# Reshaping a helical minibinder against an Enterovibrio lipoprotein

The target was an Enterovibrio protein containing an ABC-type transport auxiliary lipoprotein component domain, and the sequence used may cover only part of the full protein. The site was a stretch of strands, loops and helix, approached by a 72-residue minibinder.

Target sequence: MIMKRTLAGLGFTAALVVLSGCSAQTERKVSYYQFDIVAEDKIVTTPASKPQLIIENVDMYSGLNEPGMVQRVDSYRARAATWHQWAILPADMLESATANLLSQQLSGWLVLIEKDGDIPQSEPAEKASYAVRIFVERFNGGLNGDAEVVGSWSLYDADQQLVIKNTFNKSVPLEQNGYVGLTQSLQAAWVEVSEDIARYVQTH

Starting binder: SEENRKKREEAIALLIPKLISDIPSILAKAEEAARSGSGLTPEELIEKTKKALNRAIHQFGYDLEDVKSEYS

Backbone model:
């Protein structure tokens, strides 16, 4: 019957109008955030006796490795911000930050990132003295006005044998409200994680 | 736009009363816990109350920034 096709056409048209109305509310300005951790301005050299630390990866749960900055809303739920986003996906930002921090904290070591874009190709066959892998379980604003950084790091020796696996559970109070304060305290928490790794490497 | 400014003002107007009501509510719960012998030491009760107040203040901070961005 022709009436069924007319009703279907009205239903389709109504759906398009609703979708159009929703899209009209998308002219907001997004703010982008990143850590304030910069590489040192140094000439990278390869002294014969200097040990190497390779950062193999920083992995995290896929829900954390998203542009929207995450805050917990209760014991079981978290929310990613729509208009407050990481300029660099968190896993990539943390990998770069870890390399920069460990380079500063381990002055007697050559710290390299395994990924092709960040590892000098001048020494492809040289074995690392240590390799580190990091997994992040929480990277968010907490329920109590803090930044939460939870996970583990694993250290491997030159023979690829597990030396140690340590967990971290850092909670750093925000020094100001909002997403700038969250960024600052997440960074401070990550500095602490990096210091834990450096401390172990320096004494072993 | 003028419409976004009005929406922003209306959304902020809803956030402020919520924060203002949350603070007395948190303090009233702490007073009741103290009277009822909750099993917490005074130091534990004070710390729990500070965390609840801090949570309310920081949630307001995020909500305010979200509203400002949404209706910018």
């Amino acid at each position: 019957m022709i009436m069924k096709r007319t009703l279907a056409g009205l239903g389709f048209t109504a759906a398009l109008v609703v979708l159009s109305g929703c899209s009209a509310q998308t002219e907001r300005k997004v703010s982008y955030y990143q850590f304030d951790i910069v590489a040192e301005d140094k000439i990278v050299t390869t002294p014969a006796s200097k040990p190497q630390l390779i950062i193999e990866n920083v992995d995290m749960y896929s829900g954390l490795n998203e542009p929207g900055m995450v805050q917990r809303v209760d014991s079981y739920r978290a929310r990613a911000a729509t208009w407050h986003q990481w300029a660099i996906l968190p896993a990539d930002m943390l990998e770069s930050a870890t390399a920069n921090l460990l380079s500063q904290q381990l002055s007697g070591w050559l710290v390299l990132i395994e990924k092709d874009g960040d590892i000098p190709q001048s020494e492809p066959a040289e074995k690392a003295s240590y390799a580190v892998r990091i997994f992040v379980e929480r990277f968010n604003g907490g329920l109590n006005g803090d930044a939460e950084v939870v996970g583990s790091w694993s250290l491997y020796d030159a023979d690829q044998q597990l030396v140690i696996k340590n967990t971290f559970n850092k909670s750093v109070p925000l020094e100001q409200n909002g997403y700038v304060g969250l960024t600052q305290s997440l960074q401070a928490a990550w500095v602490e994680v990096s210091e834990d790794i450096a401390r172990y490497v320096q004494t072993h | 736009s003028e419409e976004n400014r009005k929406k922003r003002e209306e959304a902020i107007a809803l956030l402020i009363p919520k924060l203002i009501s949350d603070i007395p509510s948190i303090l009233a719960k702490a007073e009741e816990a103290a009277r009822s012998g909750s099993g917490l030491t005074p130091e534990e009760l004070i710390e729990k109350t500070k965390k609840a107040l801090n949570r309310a203040i920081h949630q307001f901070g995020y909500d305010l920034e979200d509203v400002k961005s949404e209706y910018s």

The binder's second helix ran along the site. Its earlier turns lay by the target's Leu143, Asn144 and Gly145, its middle met Gln71, Arg79 and the segment from Asn177 to Leu182, and its end reached Trp83 and His84.

Every structure and outcome here comes from computer prediction, not measurement, and real binding may differ. Each step altered the running best, initially the starting design, and was compared with it. All changes were in the binder.

## Step 1: Lys7→His, Tyr62→Phe, Asp63→Phe

Binder Tyr62 lay among the target's Gln71, Gly178, Tyr179 and Leu182, and Asp63 formed a salt bridge with target Arg79. Lys7, in the first helix, had no lasting contact.

The variant ranked far lower, with no reliable placement on the target. Losing the tyrosine hydroxyl or the charge opposite Arg79 could have been costly, but the three changes could not be separated.

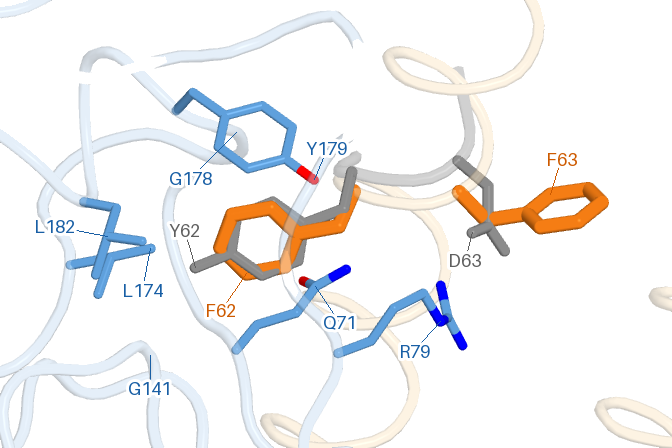
Tyr62→Phe and Asp63→Phe near target Gln71, Arg79 and Tyr179, with old side chains in gray, new ones in orange and target residues in blue. Each close-up shows one of several predicted models, with close polar atoms joined by dashes; the discussion ignores those that don't recur across predictions.

## Step 2: Arg55→Lys, Glu70→Lys

Binder Arg55 rested against target Leu143. Glu70 touched the target's Trp83 and Arg28, with a backbone hydrogen bond to the latter.

The pair was predicted to improve binding and became part of the running best. Lys55 hydrogen-bonded to the backbone of target Arg72 and Gly142 while lying along Leu143 and Asn144. Lys70 kept only Trp83. Binder Asn54 and Ser72 gained hydrogen bonds to the backbone of target Gly145 and Lys29, respectively, though the Asp63 salt bridge disappeared. The compact lysine tip may have suited the backbone carbonyls, but either change could have contributed.

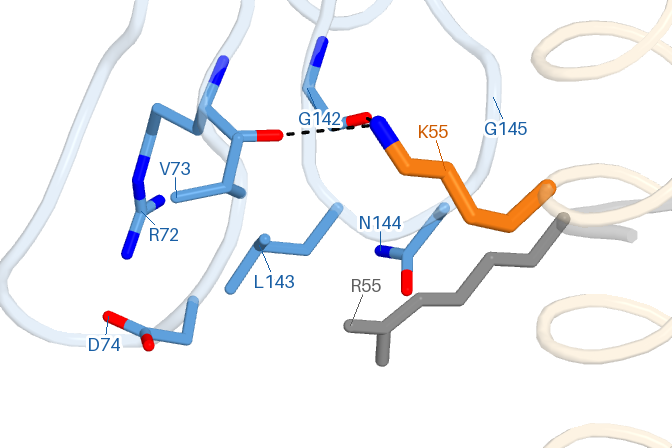
Arg55→Lys beside target Arg72, Gly142, Leu143 and Asn144.

## Step 3: Pro17→Ala, Ile46→Ala, Lys55→Phe

Binder Lys55 held those backbone hydrogen bonds and touched target Leu143 and Asn144. Pro17 and Ile46, one in each helix, did not engage the target.

The modelled interaction got stronger, and all three changes were carried forward. Phe55 gave up the hydrogen bonds and settled against target Val73 and Leu143, while neither alanine made contact. The Asp63 salt bridge returned, and binder Ser72 let go of target Lys29. An aromatic ring plausibly suited this hydrophobic patch, although replacing a helical proline may also have helped.

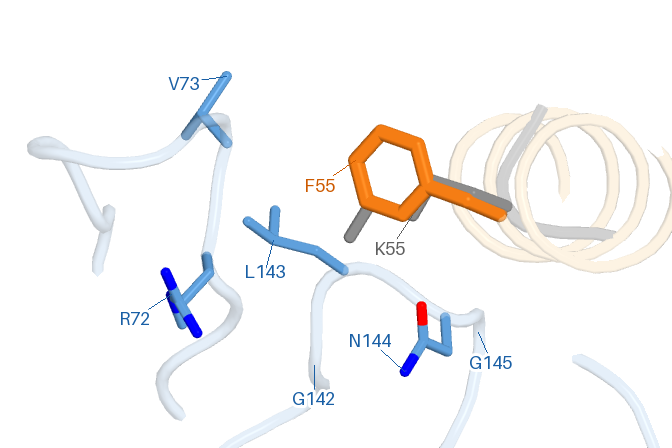
Lys55→Phe, superposed beside target Val73 and Leu143.

## Step 4: His58→Ser

Binder His58 touched the target's Gly145, Leu174 and Asn177, and hydrogen-bonded to Asn177.

This variant was predicted to bind more tightly and took over as the running best. Ser58 retained only Gly145. Binder Gln59 gained a hydrogen bond to target Gln71, while Asn54 lost its bond to Gly145. Since a smaller side chain with fewer contacts did better, it probably let the helix seat more comfortably.

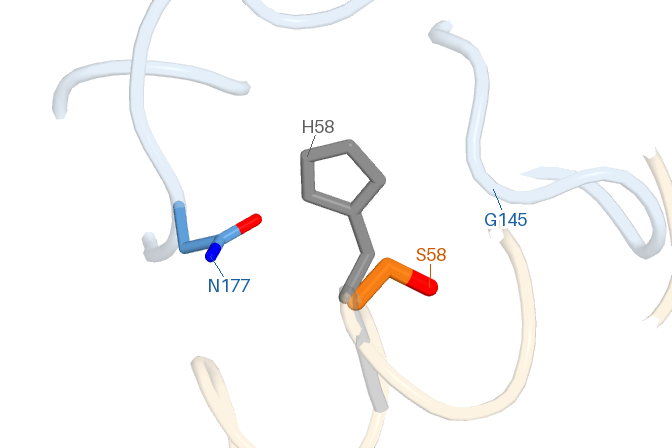
His58→Ser, superposed near target Gly145 and Asn177.

## Step 5: Ile57→Leu, Ser58→Tyr, Ser72→Glu

Binder Ile57 grazed target Asn177, Ser58 sat against Gly145, and the terminal Ser72 now hydrogen-bonded to the backbone of target Glu27.

The combination was predicted to be strongly deleterious, and no dependable complex emerged. A bulky tyrosine where serine had improved on histidine was a natural suspect, though the other changes could not be cleared.

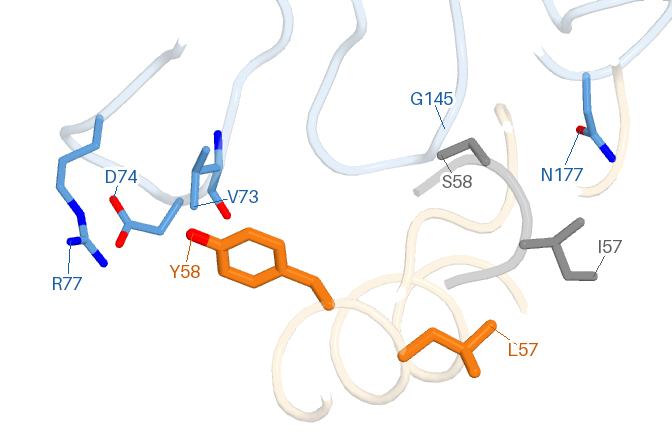
Ser58→Tyr and Ile57→Leu, superposed near target Val73, Gly145 and Asn177.

## Step 6: Ser69→Asp

Near the end of the second helix, binder Ser69 leaned on target Trp83 and hydrogen-bonded to His84.

Aspartate was predicted to impair binding. It preserved both interactions, but the binder shifted on the target. The contacts did not explain the loss; a charged group may simply have been harder to accommodate than a small hydroxyl.

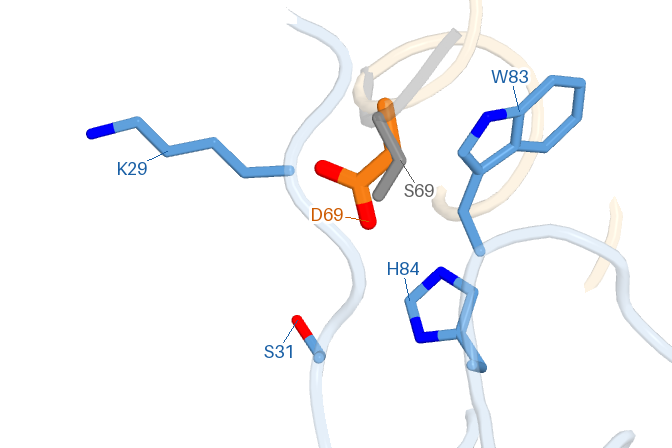
Ser69→Asp beside target Trp83 and His84.

## Step 7: Pro24→Asp, Phe55→Gln, Tyr71→Phe

In the running best, binder Phe55 covered target Val73 and Leu143 and also reached Asn144. Pro24 and Tyr71 had no persistent target partners.

The result ranked lower. Gln55 touched only Leu143, and the other new residues made no contact. Binder Ser58 also left target Gly145, and the Gln59 hydrogen bond to Gln71 was lost. Poorer coverage of the hydrophobic patch was a likely reason, though it was not isolated.

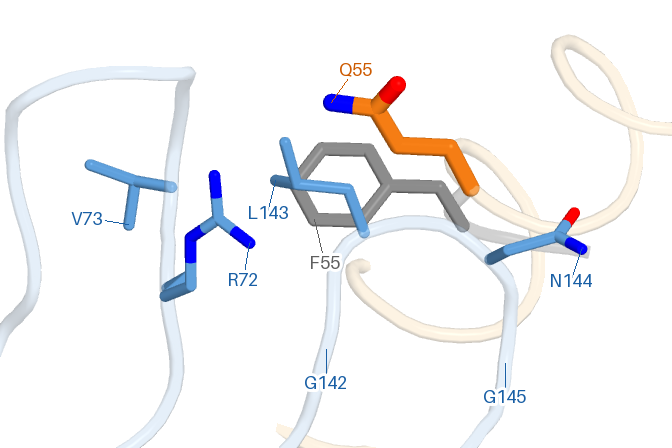
Phe55→Gln near target Val73, Leu143 and Asn144.

## Step 8: Phe55→Glu

Here the binder's ring against target Val73, Leu143 and Asn144 was the only thing changed.

The modelled interaction became much weaker. Glu55 reached only Leu143, and binder Ser58 again lost Gly145. This gave direct evidence that position 55 mattered, probably because a carboxylate covered the patch poorly and was costly to remove from water.

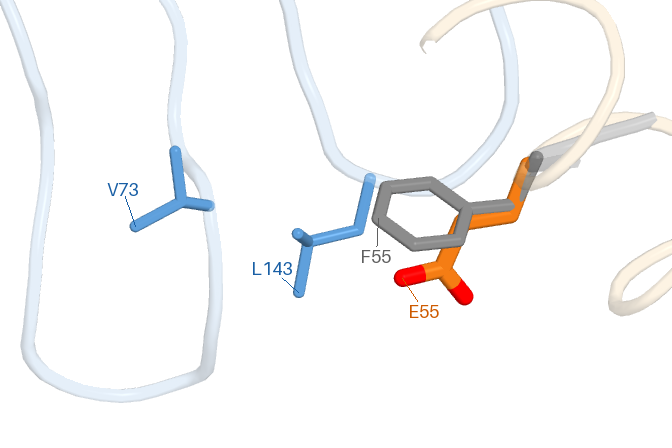
Phe55→Glu, superposed beside target Val73 and Leu143.

## Step 9: Leu14→Ile, Tyr71→Lys

Neither binder Leu14, in the first helix, nor Tyr71, in the tail, regularly touched the target.

The variant ranked far lower and could not be placed with confidence. Interface contacts offered no explanation, though an effect on the binder's own fold was possible.

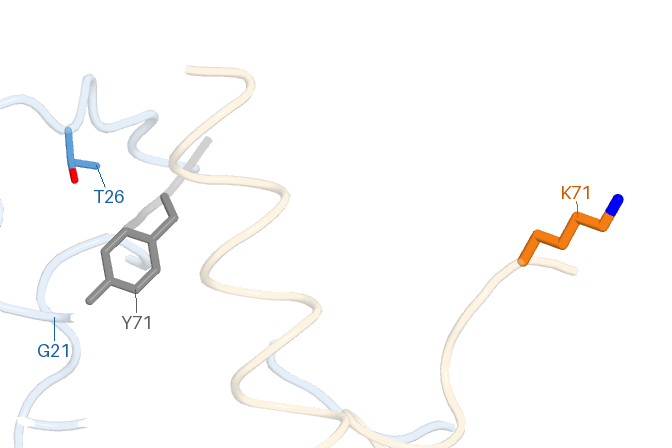
Tyr71→Lys, superposed near target Gly21 and Thr26.

## Step 10: Lys7→Phe, Ser69→Pro

Binder Lys7 had no stable target partner, whereas Ser69 engaged target Trp83 and His84.

Binding was predicted to be severely impaired, with no convincing arrangement of the two chains. Proline lacks the serine hydroxyl and could have distorted the end of the helix. However, Lys7 had also been replaced in step 1, so its role remained open.

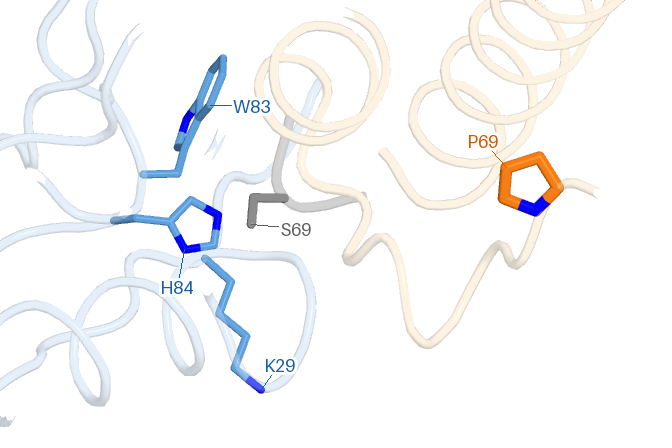
Ser69→Pro, superposed beside target Trp83 and His84.

## Step 11: Ala11→Pro, Phe55→Met

Binder Ala11 lay in the first helix, off the interface, and Phe55 spanned target Val73, Leu143 and Asn144.

This design was predicted to bind much more weakly. Met55 kept only Leu143, Pro11 made no contact, and the binder moved, losing its Ser58 and Gln59 interactions. A flexible methionine may have been a poor substitute for the ring, but a proline within a helix could also have done the damage.

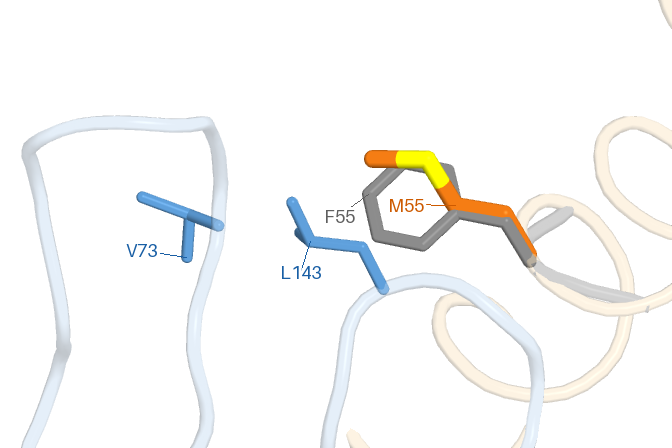
Phe55→Met, superposed near target Val73 and Leu143.

## Step 12: Gln59→Met, Asp66→Glu, Lys70→Arg

Binder Gln59 hydrogen-bonded to target Gln71. Asp66 lay against the target's Trp83 and Tyr179, hydrogen-bonding to the tyrosine, and Lys70 touched Trp83.

Together the changes ranked far lower and left the binder's position uncertain. Methionine could not have reproduced the glutamine's hydrogen bond, and the longer or bulkier residues may have crowded Trp83, but no single cause was established.

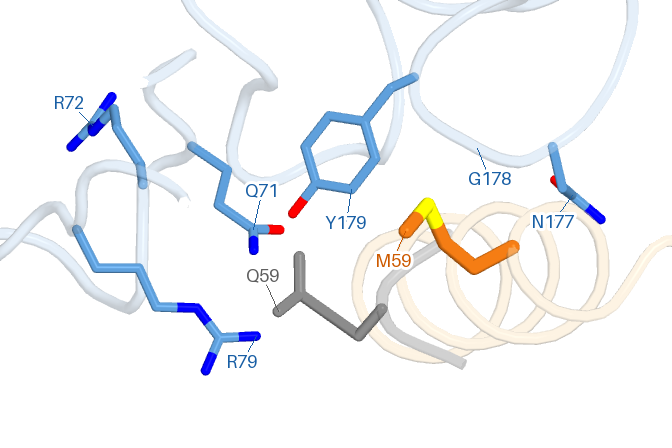
Gln59→Met, superposed near target Gln71, Arg79 and Tyr179.

## Step 13: Ser25→Asp

Binder Ser25, in the first helix, made no sustained contact with the target.

The change was predicted to be neutral and was not kept. Asp25 found no steady partner either, suggesting that this position could take a charge with little consequence.

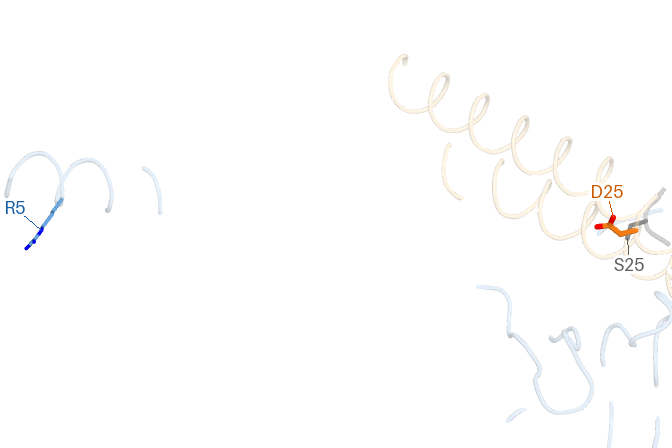
Ser25→Asp with target Arg5.

## Step 14: Leu14→Ser

Binder Leu14 likewise lay outside the interface.

The variant ranked about the same, so the running best stood. Ser14 stayed clear of the target, while binder Lys70 gained a backbone hydrogen bond to target Lys29 without evident benefit. This tolerance cast some suspicion on Tyr71→Lys in step 9, although isoleucine and serine need not behave alike.

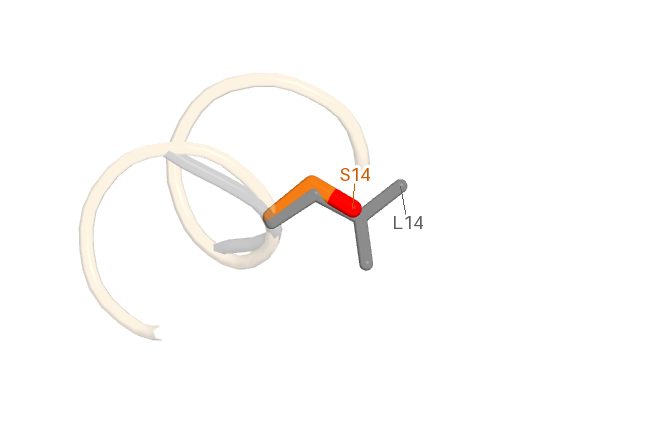
Leu14→Ser, superposed, with no target residue near enough to draw.

## Step 15: Gly61→Asn, Asp66→Glu

Binder Gly61 only brushed the target's Asn177 and Gly178, while Asp66 touched Trp83 and hydrogen-bonded to Tyr179.

The modelled interaction got weaker, despite new contacts. Asn61 hydrogen-bonded to Asn177. Glu66 reached along target Ala81 to His84, bonding to the backbone of Thr82, Trp83 and His84 and to the histidine side chain. Meanwhile, it lacked the hydrogen bond to Tyr179, the binder's Ser58 and Gln59 interactions vanished, and Glu65 lost a backbone hydrogen bond to His84. The larger side chains may have gained local partners at the expense of the whole helix's fit.

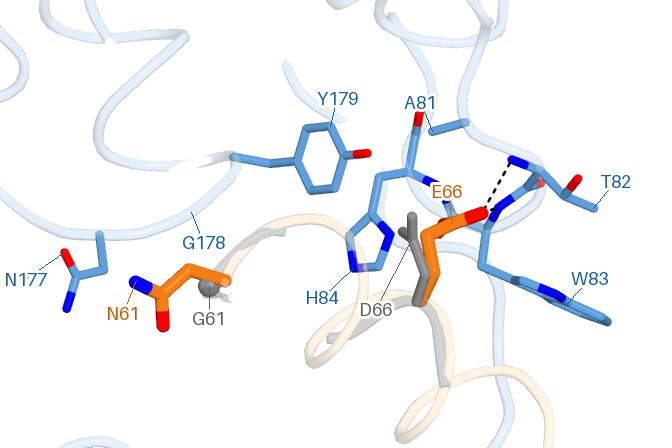
Asp66→Glu and Gly61→Asn, superposed near target Thr82, Trp83, His84 and Asn177.

## Step 16: Phe55→Arg, Ser58→His, Lys70→Glu

These changes restored three starting residues. Binder Phe55 had covered target Val73, Leu143 and Asn144, Ser58 had touched Gly145, and Lys70 had touched Trp83.

The reversal was predicted to be highly deleterious. Arg55 hydrogen-bonded to Asn144 and the Leu143 backbone, His58 regained Leu174 and Asn177, and Glu70 stayed on Trp83. But Val73 was no longer reached from position 55, the binder shifted, and Gln59 lost target Gln71. The added hydrogen bonds apparently did not make up for poorer seating.

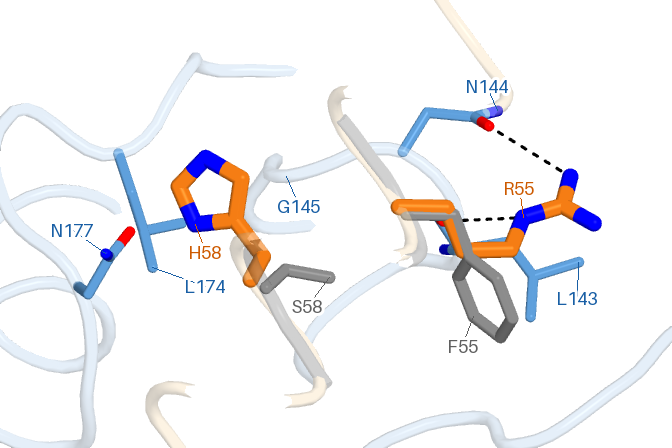
Phe55→Arg and Ser58→His, superposed near target Leu143, Asn144, Gly145 and Asn177.

## Step 17: Glu10→Tyr

Binder Glu10, in the first helix, had no consistent contact with the target.

Tyrosine ranked far lower, and no trustworthy binding position was found. The contacts did not account for this, but it showed that changes away from the interface could matter greatly to the prediction.

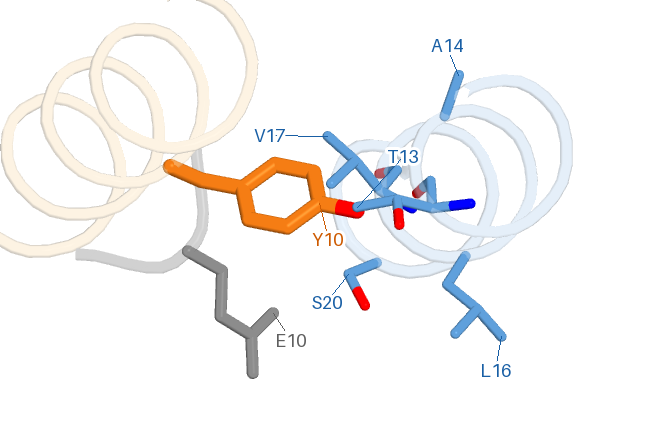
Glu10→Tyr, superposed near target Thr13, Leu16 and Val17.

## Step 18: Glu65→Arg

Binder Glu65 lay against the target's Gly178 and Tyr179, hydrogen-bonded to the Tyr179 backbone, and made a backbone hydrogen bond with His84.

Arginine was predicted to impair binding greatly, leaving no well-defined complex. A carboxylate can accept a hydrogen bond from a backbone amide, whereas arginine's larger, positive group is a donor, so the change probably removed an anchor.

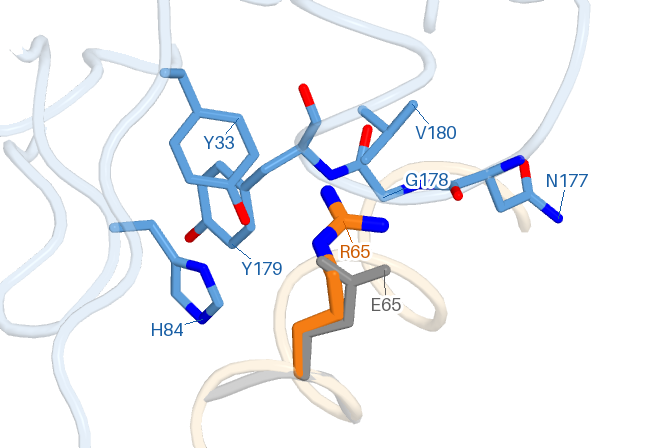
Glu65→Arg, superposed near target His84, Gly178 and Tyr179.

## The resulting design

The best design overall came from step 4 and carried Pro17→Ala, Ile46→Ala, Arg55→Phe, His58→Ser and Glu70→Lys. It ranked far higher than the start, and its interface was predicted with confidence.

Final binder: SEENRKKREEAIALLIAKLISDIPSILAKAEEAARSGSGLTPEELAEKTKKALNFAISQFGYDLEDVKSKYS

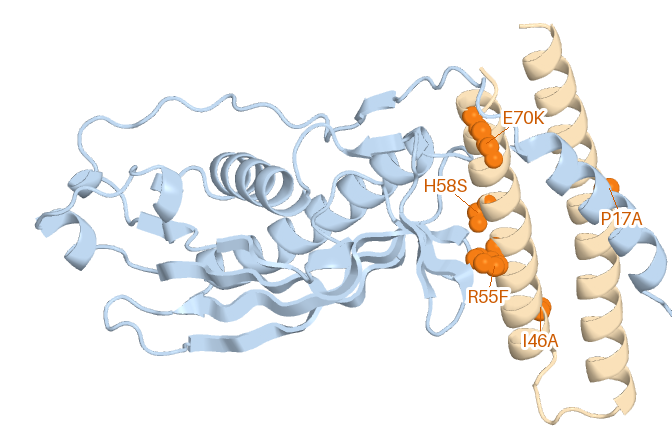
The whole final complex, with the target in pale blue, the binder in pale orange and side chains that differ from the start as orange spheres.

## What this target wants

The predictions favored one closely seated helix. The clearest evidence, from single changes, supported phenylalanine at binder position 55 over target Val73 and Leu143, a small serine at 58 against Gly145, glutamate at 65 by the Tyr179 backbone, and a small, neutral serine at 69 beside Trp83 and His84.

The rest of the modelled interface included binder Lys51 against target Asn144, Gln59 bonding to Gln71, Tyr62 among Gln71, Tyr179 and Leu182, Asp63 paired with Arg79, Asp66 bonding to Tyr179, Lys70 on Trp83, and Ser72 at the Glu27 backbone. None of these was changed alone, so their individual requirements were less certain.

The predictions disfavored negative charge at binder positions 55 and 69, bulk at 58, arginine at 65 and tyrosine at 10. Variants with new helical prolines or larger residues at 61 and 66 also fared poorly, though always in combination. Throughout, extra hydrogen bonds appeared to count for less than a good fit along the whole helix.